Shaping a minibinder against a Triparma glutathione transferase

The target is a glutathione transferase from Triparma, or possibly one domain of it. The site is a largely hydrophobic surface built mostly from helices, and the binder is a 68-residue miniprotein that meets it with two helices of its own.

Target sequence: MNPRKEFEKLKATDVFYNRLCSAEANSFENVAFFVAGVLSATFMKVDPQLITEYCGFWIAMRLLHTVTFISAWGNVGVAIAAVRTASYVFAAAAASSLVLFAAQASS

Starting binder: SKKEELIKEYLKKQFQNIKLFKILVKLVDVDDDDDDDDDLLEEVFEELFELMQDMIFTKLRIKIIANQ

The binder's first helix runs from target Trp73 past Thr66 and Ile59 to Thr42 and Pro48, while its second lies along target Phe28, Val31 and Val35. All structures and binding effects here are predicted by computation, not measured. Each round mutates the running best and is compared with it.

Round 1. Is the Lys3Met + Leu27Tyr + Asp31Asn variant predicted to hold onto the target as well as the starting binder?

Result: No, it holds on less well. In the first helix, binder Lys3 originally touches target Trp73, Leu27 rests on target Leu39 and Thr42, and Asp31 also meets Thr42. The variant cannot be placed reliably on the target, so its contacts are unknown and no single mutation can be blamed. The starting design remains the running best.

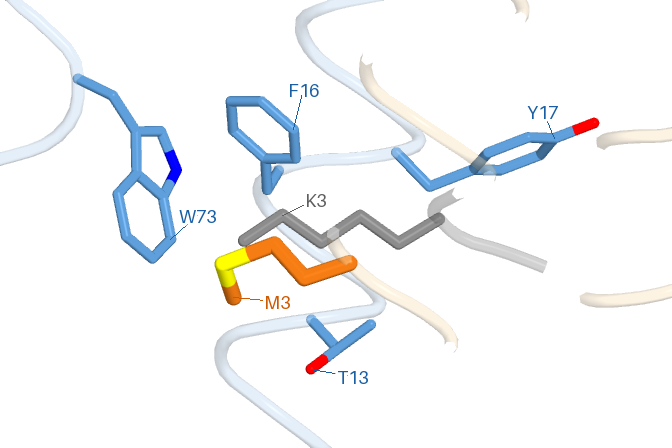
Lys3Met near target Phe16, Tyr17 and Trp73, with the old side chain in gray, the new one in orange and target residues in blue. These views use one predicted model apiece and draw its polar contacts as dashes; a bond that most other predictions lack is treated as absent in the text.

Round 2. Judge the Lys59Tyr variant: does predicted binding drop?

Result: No, it climbs. Binder Lys59, in the second helix, lies against target Phe28, whereas the tyrosine reaches target Glu24 and Ala25. A broad ring may cover this patch better than a flexible, charged chain. Although binder Tyr10 loses touch with target Leu20, Lys59Tyr joins the running best.

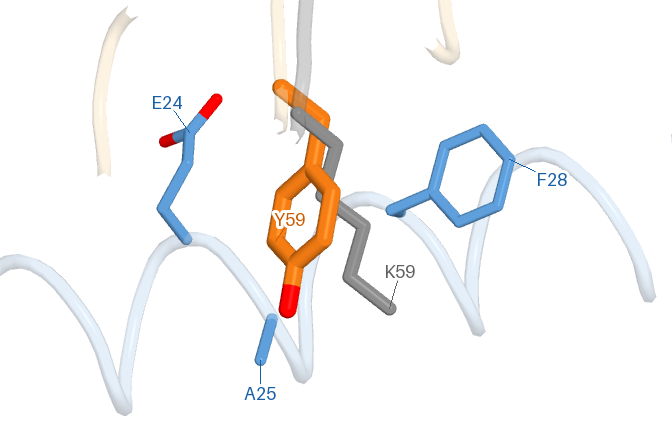
Lys59Tyr with target Glu24, Ala25 and Phe28.

Round 3. Weaker or stronger in the prediction: the binder with Val25Met?

Result: Neither. Binder Val25, in the first helix, touches target Thr52, and the longer methionine extends to target Cys55 as well. The added reach brings no clear benefit, so valine stays.

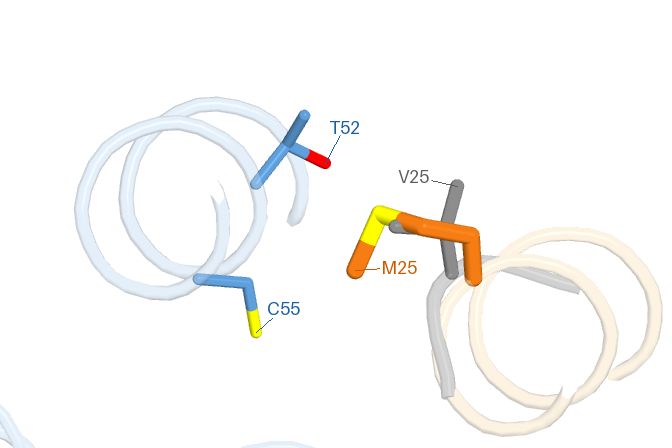
Val25Met with target Thr52 and Cys55.

Round 4. Is the Leu20Glu variant expected to hold on as well as before?

Result: No, it holds on far less well. Binder Leu20 sits midway along the first helix against target Val35, and with glutamate there, no dependable binding arrangement emerges. The likely problem is the cost of stripping water from a charge to bury it against a greasy surface. Leucine stays.

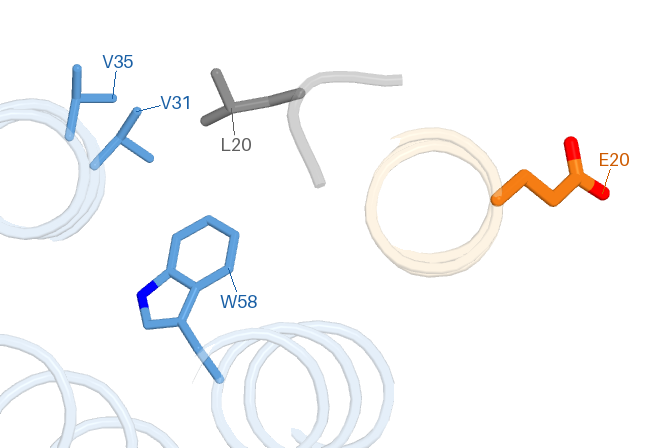
Leu20Glu, laid onto the earlier design's pose, with target Val31, Val35 and Trp58.

Round 5. Judge the Leu27Glu variant: does modelled binding drop?

Result: Yes, it drops steeply. Binder Leu27 covers target Leu39 and Thr42, and the glutamate variant's position on the target is too uncertain to read. Neither target residue can balance a negative charge, which probably explains the loss. The mutation is discarded.

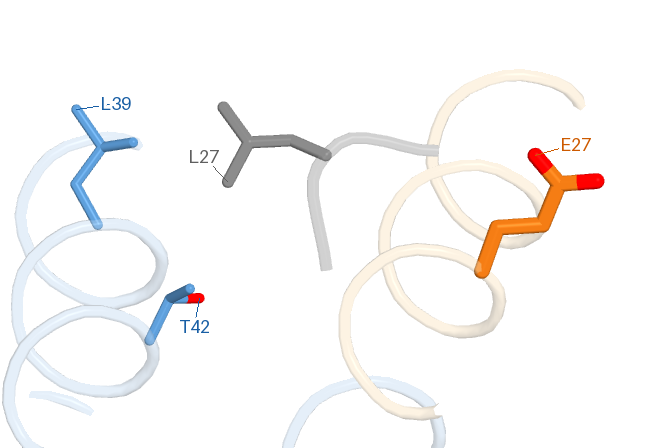
Leu27Glu, laid onto the earlier design's pose, with target Leu39 and Thr42.

Round 6. Weaker or stronger, as computed: the binder with Ile56Lys?

Result: Much stronger. Both side chains lean from the second helix onto target Phe28; lysine can do this with its hydrocarbon stem while leaving its charge in water. Elsewhere, binder Gln14 gains target Leu63, Leu20 gains target Phe34, and Met52 gains target Ala32. Binder Ile7 leaves target Trp73, Tyr10 loses a hydrogen bond to target His65, and Lys13 eases off target Glu24. These exchanges do not clearly explain so large a gain. Ile56Lys is carried forward.

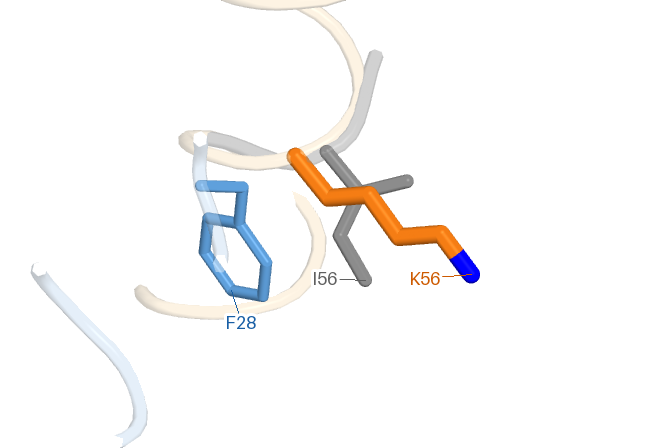
Ile56Lys beside target Phe28.

Round 7. Is the Lys3Arg + Gln14Met variant predicted to keep its hold on the target?

Result: Yes, about as well as before. Binder Lys3 touches target Trp73, but arginine finds no lasting partner. Methionine at binder position 14 keeps glutamine's contact with target Leu63 and Thr66 while giving up the hydrogen bond to Thr66. That bond seems dispensable, though the two mutations could offset each other. Neither is kept from this round.

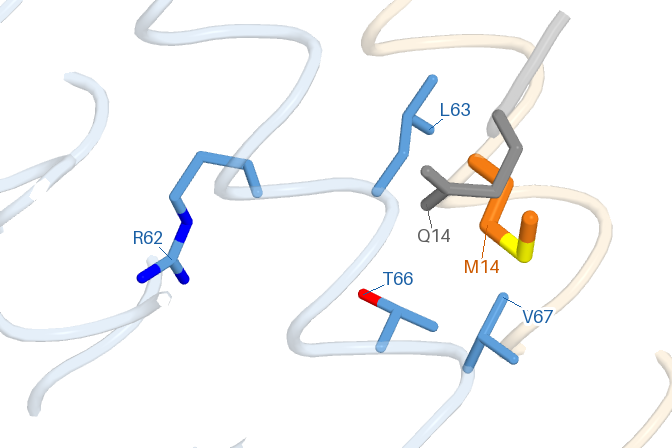
Gln14Met with target Arg62, Leu63, Thr66 and Val67.

Round 8. Judge the Lys13Leu + Phe21Tyr variant: does predicted binding drop?

Result: No, it climbs. Binder Lys13 sits close to target Arg62, another positive charge, whereas the neutral leucine only grazes target Glu24. Tyrosine at binder position 21 covers target Cys55, Gly56 and Ile59, just as phenylalanine does. Relief of charge repulsion is plausible, but the mutations are not tested separately. Both enter the running best.

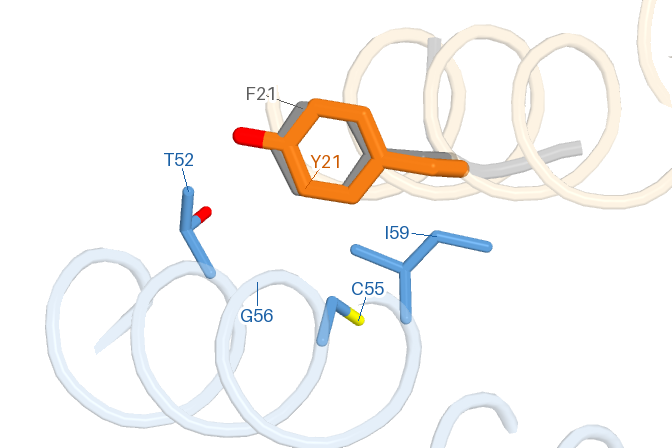
Phe21Tyr with target Thr52, Cys55, Gly56 and Ile59.

Round 9. Weaker or stronger in the model: the binder with Asp33Ala?

Result: Neither. Binder position 33 lies in the loop between the helices, and neither side chain makes a persistent contact with the target. Removing this charge seems to matter little, and aspartate stays.

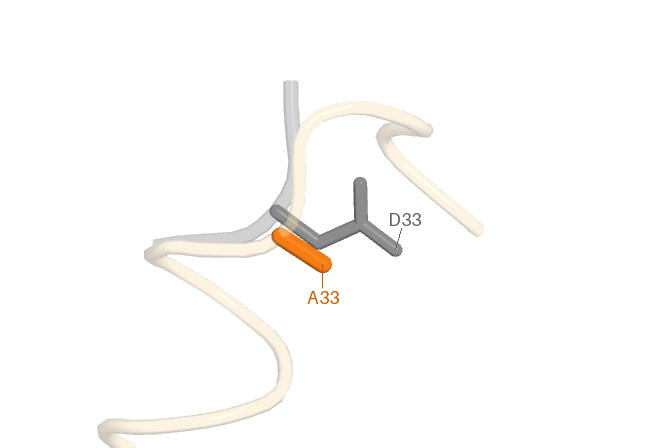
Asp33Ala, with no target residue close enough to be drawn.

Round 10. Is the Leu6Ala + Met52Gln variant expected to hold on as well as before?

Result: No, it holds on less well. Binder Leu6 touches target Trp73, while alanine meets target Tyr17. In the second helix, binder Met52 spans target Phe28, Ala32 and Val35, but the polar glutamine keeps only Phe28. The whole binder shifts, bringing its Lys3 and Ile7 against target Phe16 and pulling its Tyr10 off target Thr66. Either mutation could be responsible, since both remove hydrophobic surface, and neither is kept.

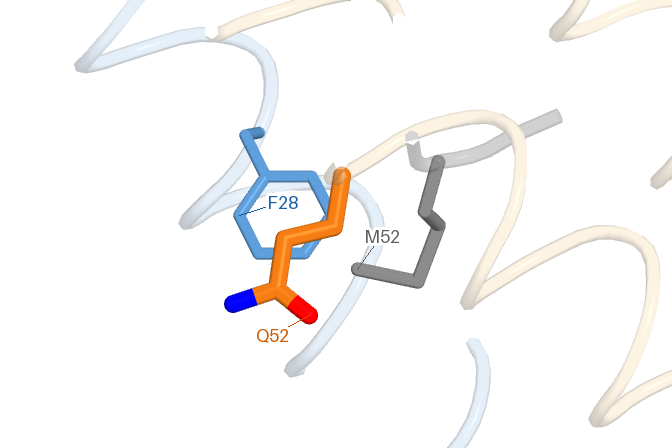
Met52Gln beside target Phe28, with the old binder laid onto the new pose.

Round 11. Judge the Met52Leu variant: does computed binding drop?

Result: No, it holds steady. Leucine gives up methionine's contact with target Ala32 but retains target Phe28 and Val35. Alongside the glutamine variant, this suggests that being hydrophobic matters more here than exact shape. The running best keeps methionine.

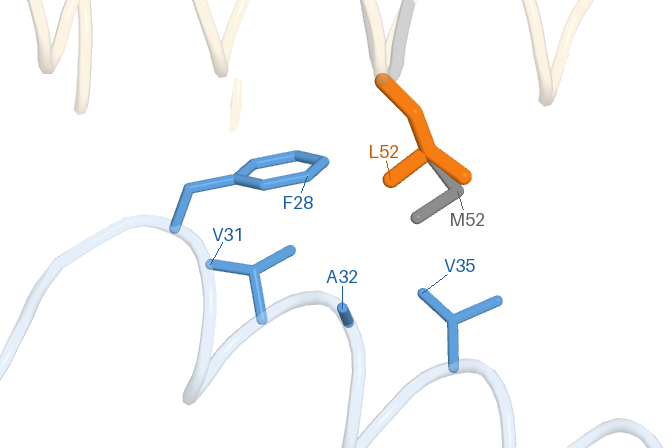
Met52Leu with target Phe28, Val31, Ala32 and Val35.

Round 12. Weaker or stronger, as predicted: the binder with Leu20Ile + Val25Leu + Asp32Tyr?

Result: Weaker. Isoleucine at binder position 20 keeps target Trp58 but loses target Val35. Leu25 settles against target Thr52, which valine only skims, and Tyr32 trades aspartate's contact with target Pro48 for Thr42 and Phe43. Binder Asp33 gains a salt bridge to target Lys45, but binder Tyr21 leaves target Gly56, and Leu27 comes off target Leu39 and Thr42. The first helix may sit less snugly, though the cause is not isolated. All three mutations are dropped.

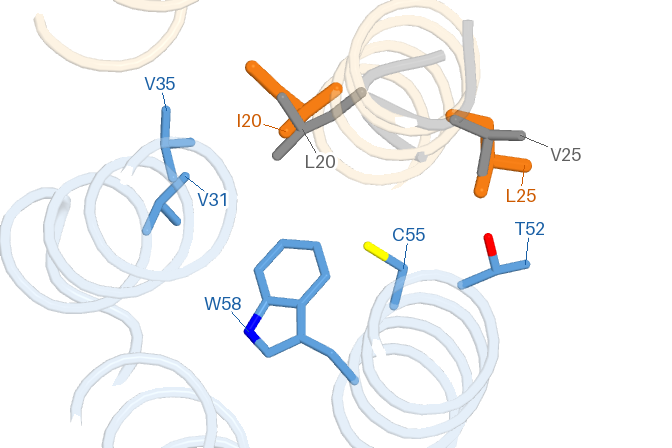
Leu20Ile + Val25Leu with target Val35, Thr52, Cys55 and Trp58.

Round 13. Does the Asp31Glu + Asp32Val + Ile62Ala variant hold on as well as before in the prediction?

Result: Yes, about as well. Binder Glu31 preserves aspartate's contact with target Thr42 and salt bridge to target Lys45, and adds target Phe43. Val32 meets target Pro48 as aspartate does, and binder position 62 has no stable contact either way. Binder Val28 slips off target Ile51, but most interactions survive, which fits the outcome. The running best is unchanged.

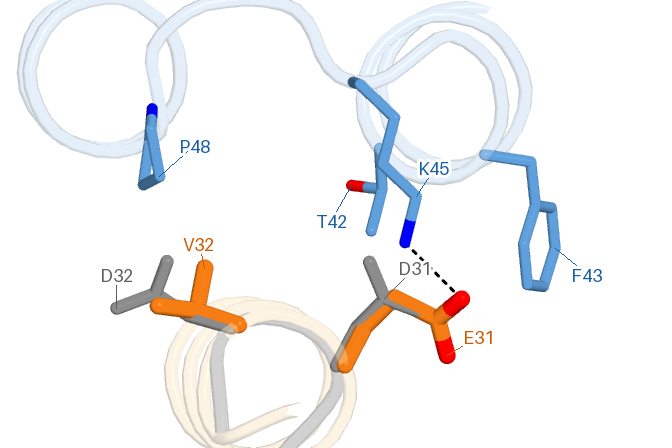
Asp31Glu + Asp32Val with target Thr42, Phe43, Lys45 and Pro48.

Round 14. Judge the Tyr10Arg + Gln14Met + Asn17Tyr variant: does modelled binding drop?

Result: No, it climbs. These positions line one face of the first helix. Binder Arg10 keeps tyrosine's contacts with target Thr66, Phe69 and Ile70, and turns a simple contact with target Glu24 into a salt bridge. Met14 again forfeits the hydrogen bond to target Thr66, but now reaches target Val67 too. Where binder Asn17 touches only target Ile59, tyrosine also meets target Val31, Trp58, Arg62 and Leu63, and hydrogen-bonds to Arg62. Nearby, binder Leu11 gains target Ile70, and Leu20 moves from target Val35 and Trp58 to Ile59. Better filling and charge pairing probably help, but credit belongs to the set, and all three are carried forward.

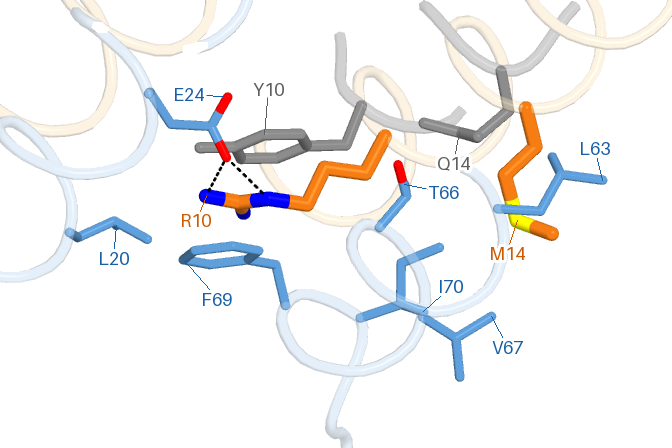
Tyr10Arg + Gln14Met with target Glu24, Leu63, Thr66, Val67, Phe69 and Ile70.

Round 15. Weaker or stronger, as computed: the binder with Leu20Gln + Met52Leu?

Result: Much weaker. Binder Leu20 rests on target Ile59, while glutamine only brushes target Val31, Phe34, Val35 and Trp58. Leu52 again gives up target Ala32, and binder Asp32 loses target Pro48. Since Met52Leu alone is neutral on an earlier design, glutamine is the likelier cause: even without a charge, a polar group seems to suit this greasy spot poorly. Neither mutation is kept.

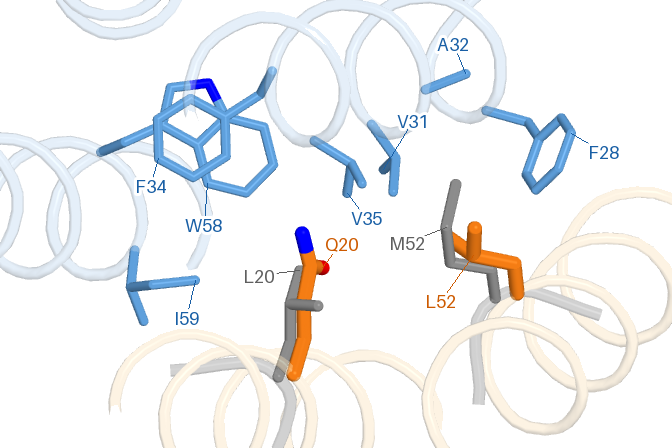
Leu20Gln + Met52Leu with target Phe28, Val31, Phe34, Val35, Trp58 and Ile59.

Round 16. Is the Asp31Phe + Tyr59Pro variant predicted to hold on as well as before?

Result: No, it holds on less well. Binder Phe31 touches target Thr42 and Phe43 but cannot make aspartate's salt bridge to target Lys45. Binder Tyr59 by now covers target Glu24, Ser27 and Phe28, whereas proline scarcely reaches Ser27 and may also strain the helix. Binder Leu11 loses target Ile70 and Tyr17 loses target Val31, although Leu20 regains target Val35. Either mutation could account for the decline, and both are dropped.

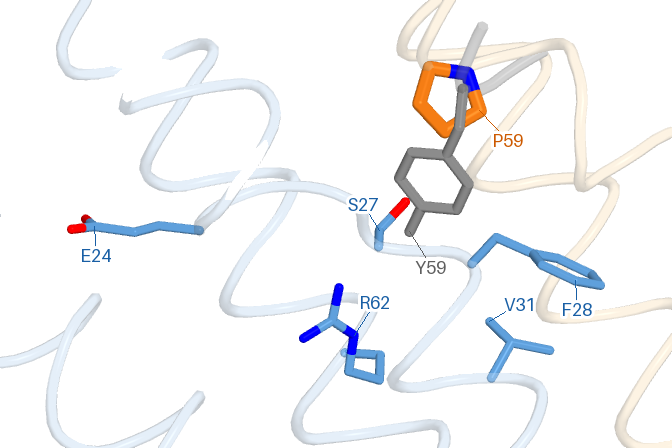
Tyr59Pro with target Glu24, Ser27, Phe28, Val31 and Arg62.

The best design overall comes from round 14 and carries Tyr10Arg + Lys13Leu + Gln14Met + Asn17Tyr + Phe21Tyr + Ile56Lys + Lys59Tyr. It is predicted to bind far better than the starting design, with a confidently modelled interface.

Final binder: SKKEELIKERLKLMFQYIKLYKILVKLVDVDDDDDDDDDLLEEVFEELFELMQDMKFTYLRIKIIANQ

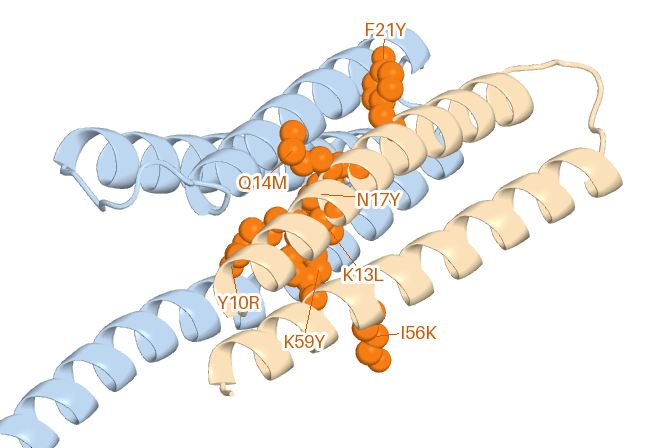
The final complex, with the target in pale blue, the binder in pale orange and the side chains that differ from the start as orange spheres.

For this target, the predictions favor a hydrophobic stripe along the binder's first helix, formed by Met14, Tyr17, Leu20, Tyr21, Leu24 and Leu27. Leucine is the best-supported choice at 20 and 27, and the aromatic rings at 17 and 21 flank target Ile59. Charges fit at the ends of the stripe, where binder Arg10 pairs with target Glu24 and an acidic residue at binder position 31 pairs with target Lys45. On the second helix, the predictions favor methionine or leucine at 52, lysine at 56 and tyrosine at 59, all gathered around target Phe28.

The clearest things to avoid in these models are glutamate at binder position 20 or 27 and, very likely, glutamine at 20. Evidence from combined mutations also argues, less firmly, against a positive charge at 13 near target Arg62, a polar residue at 52, proline at 59 and loss of the acid at 31.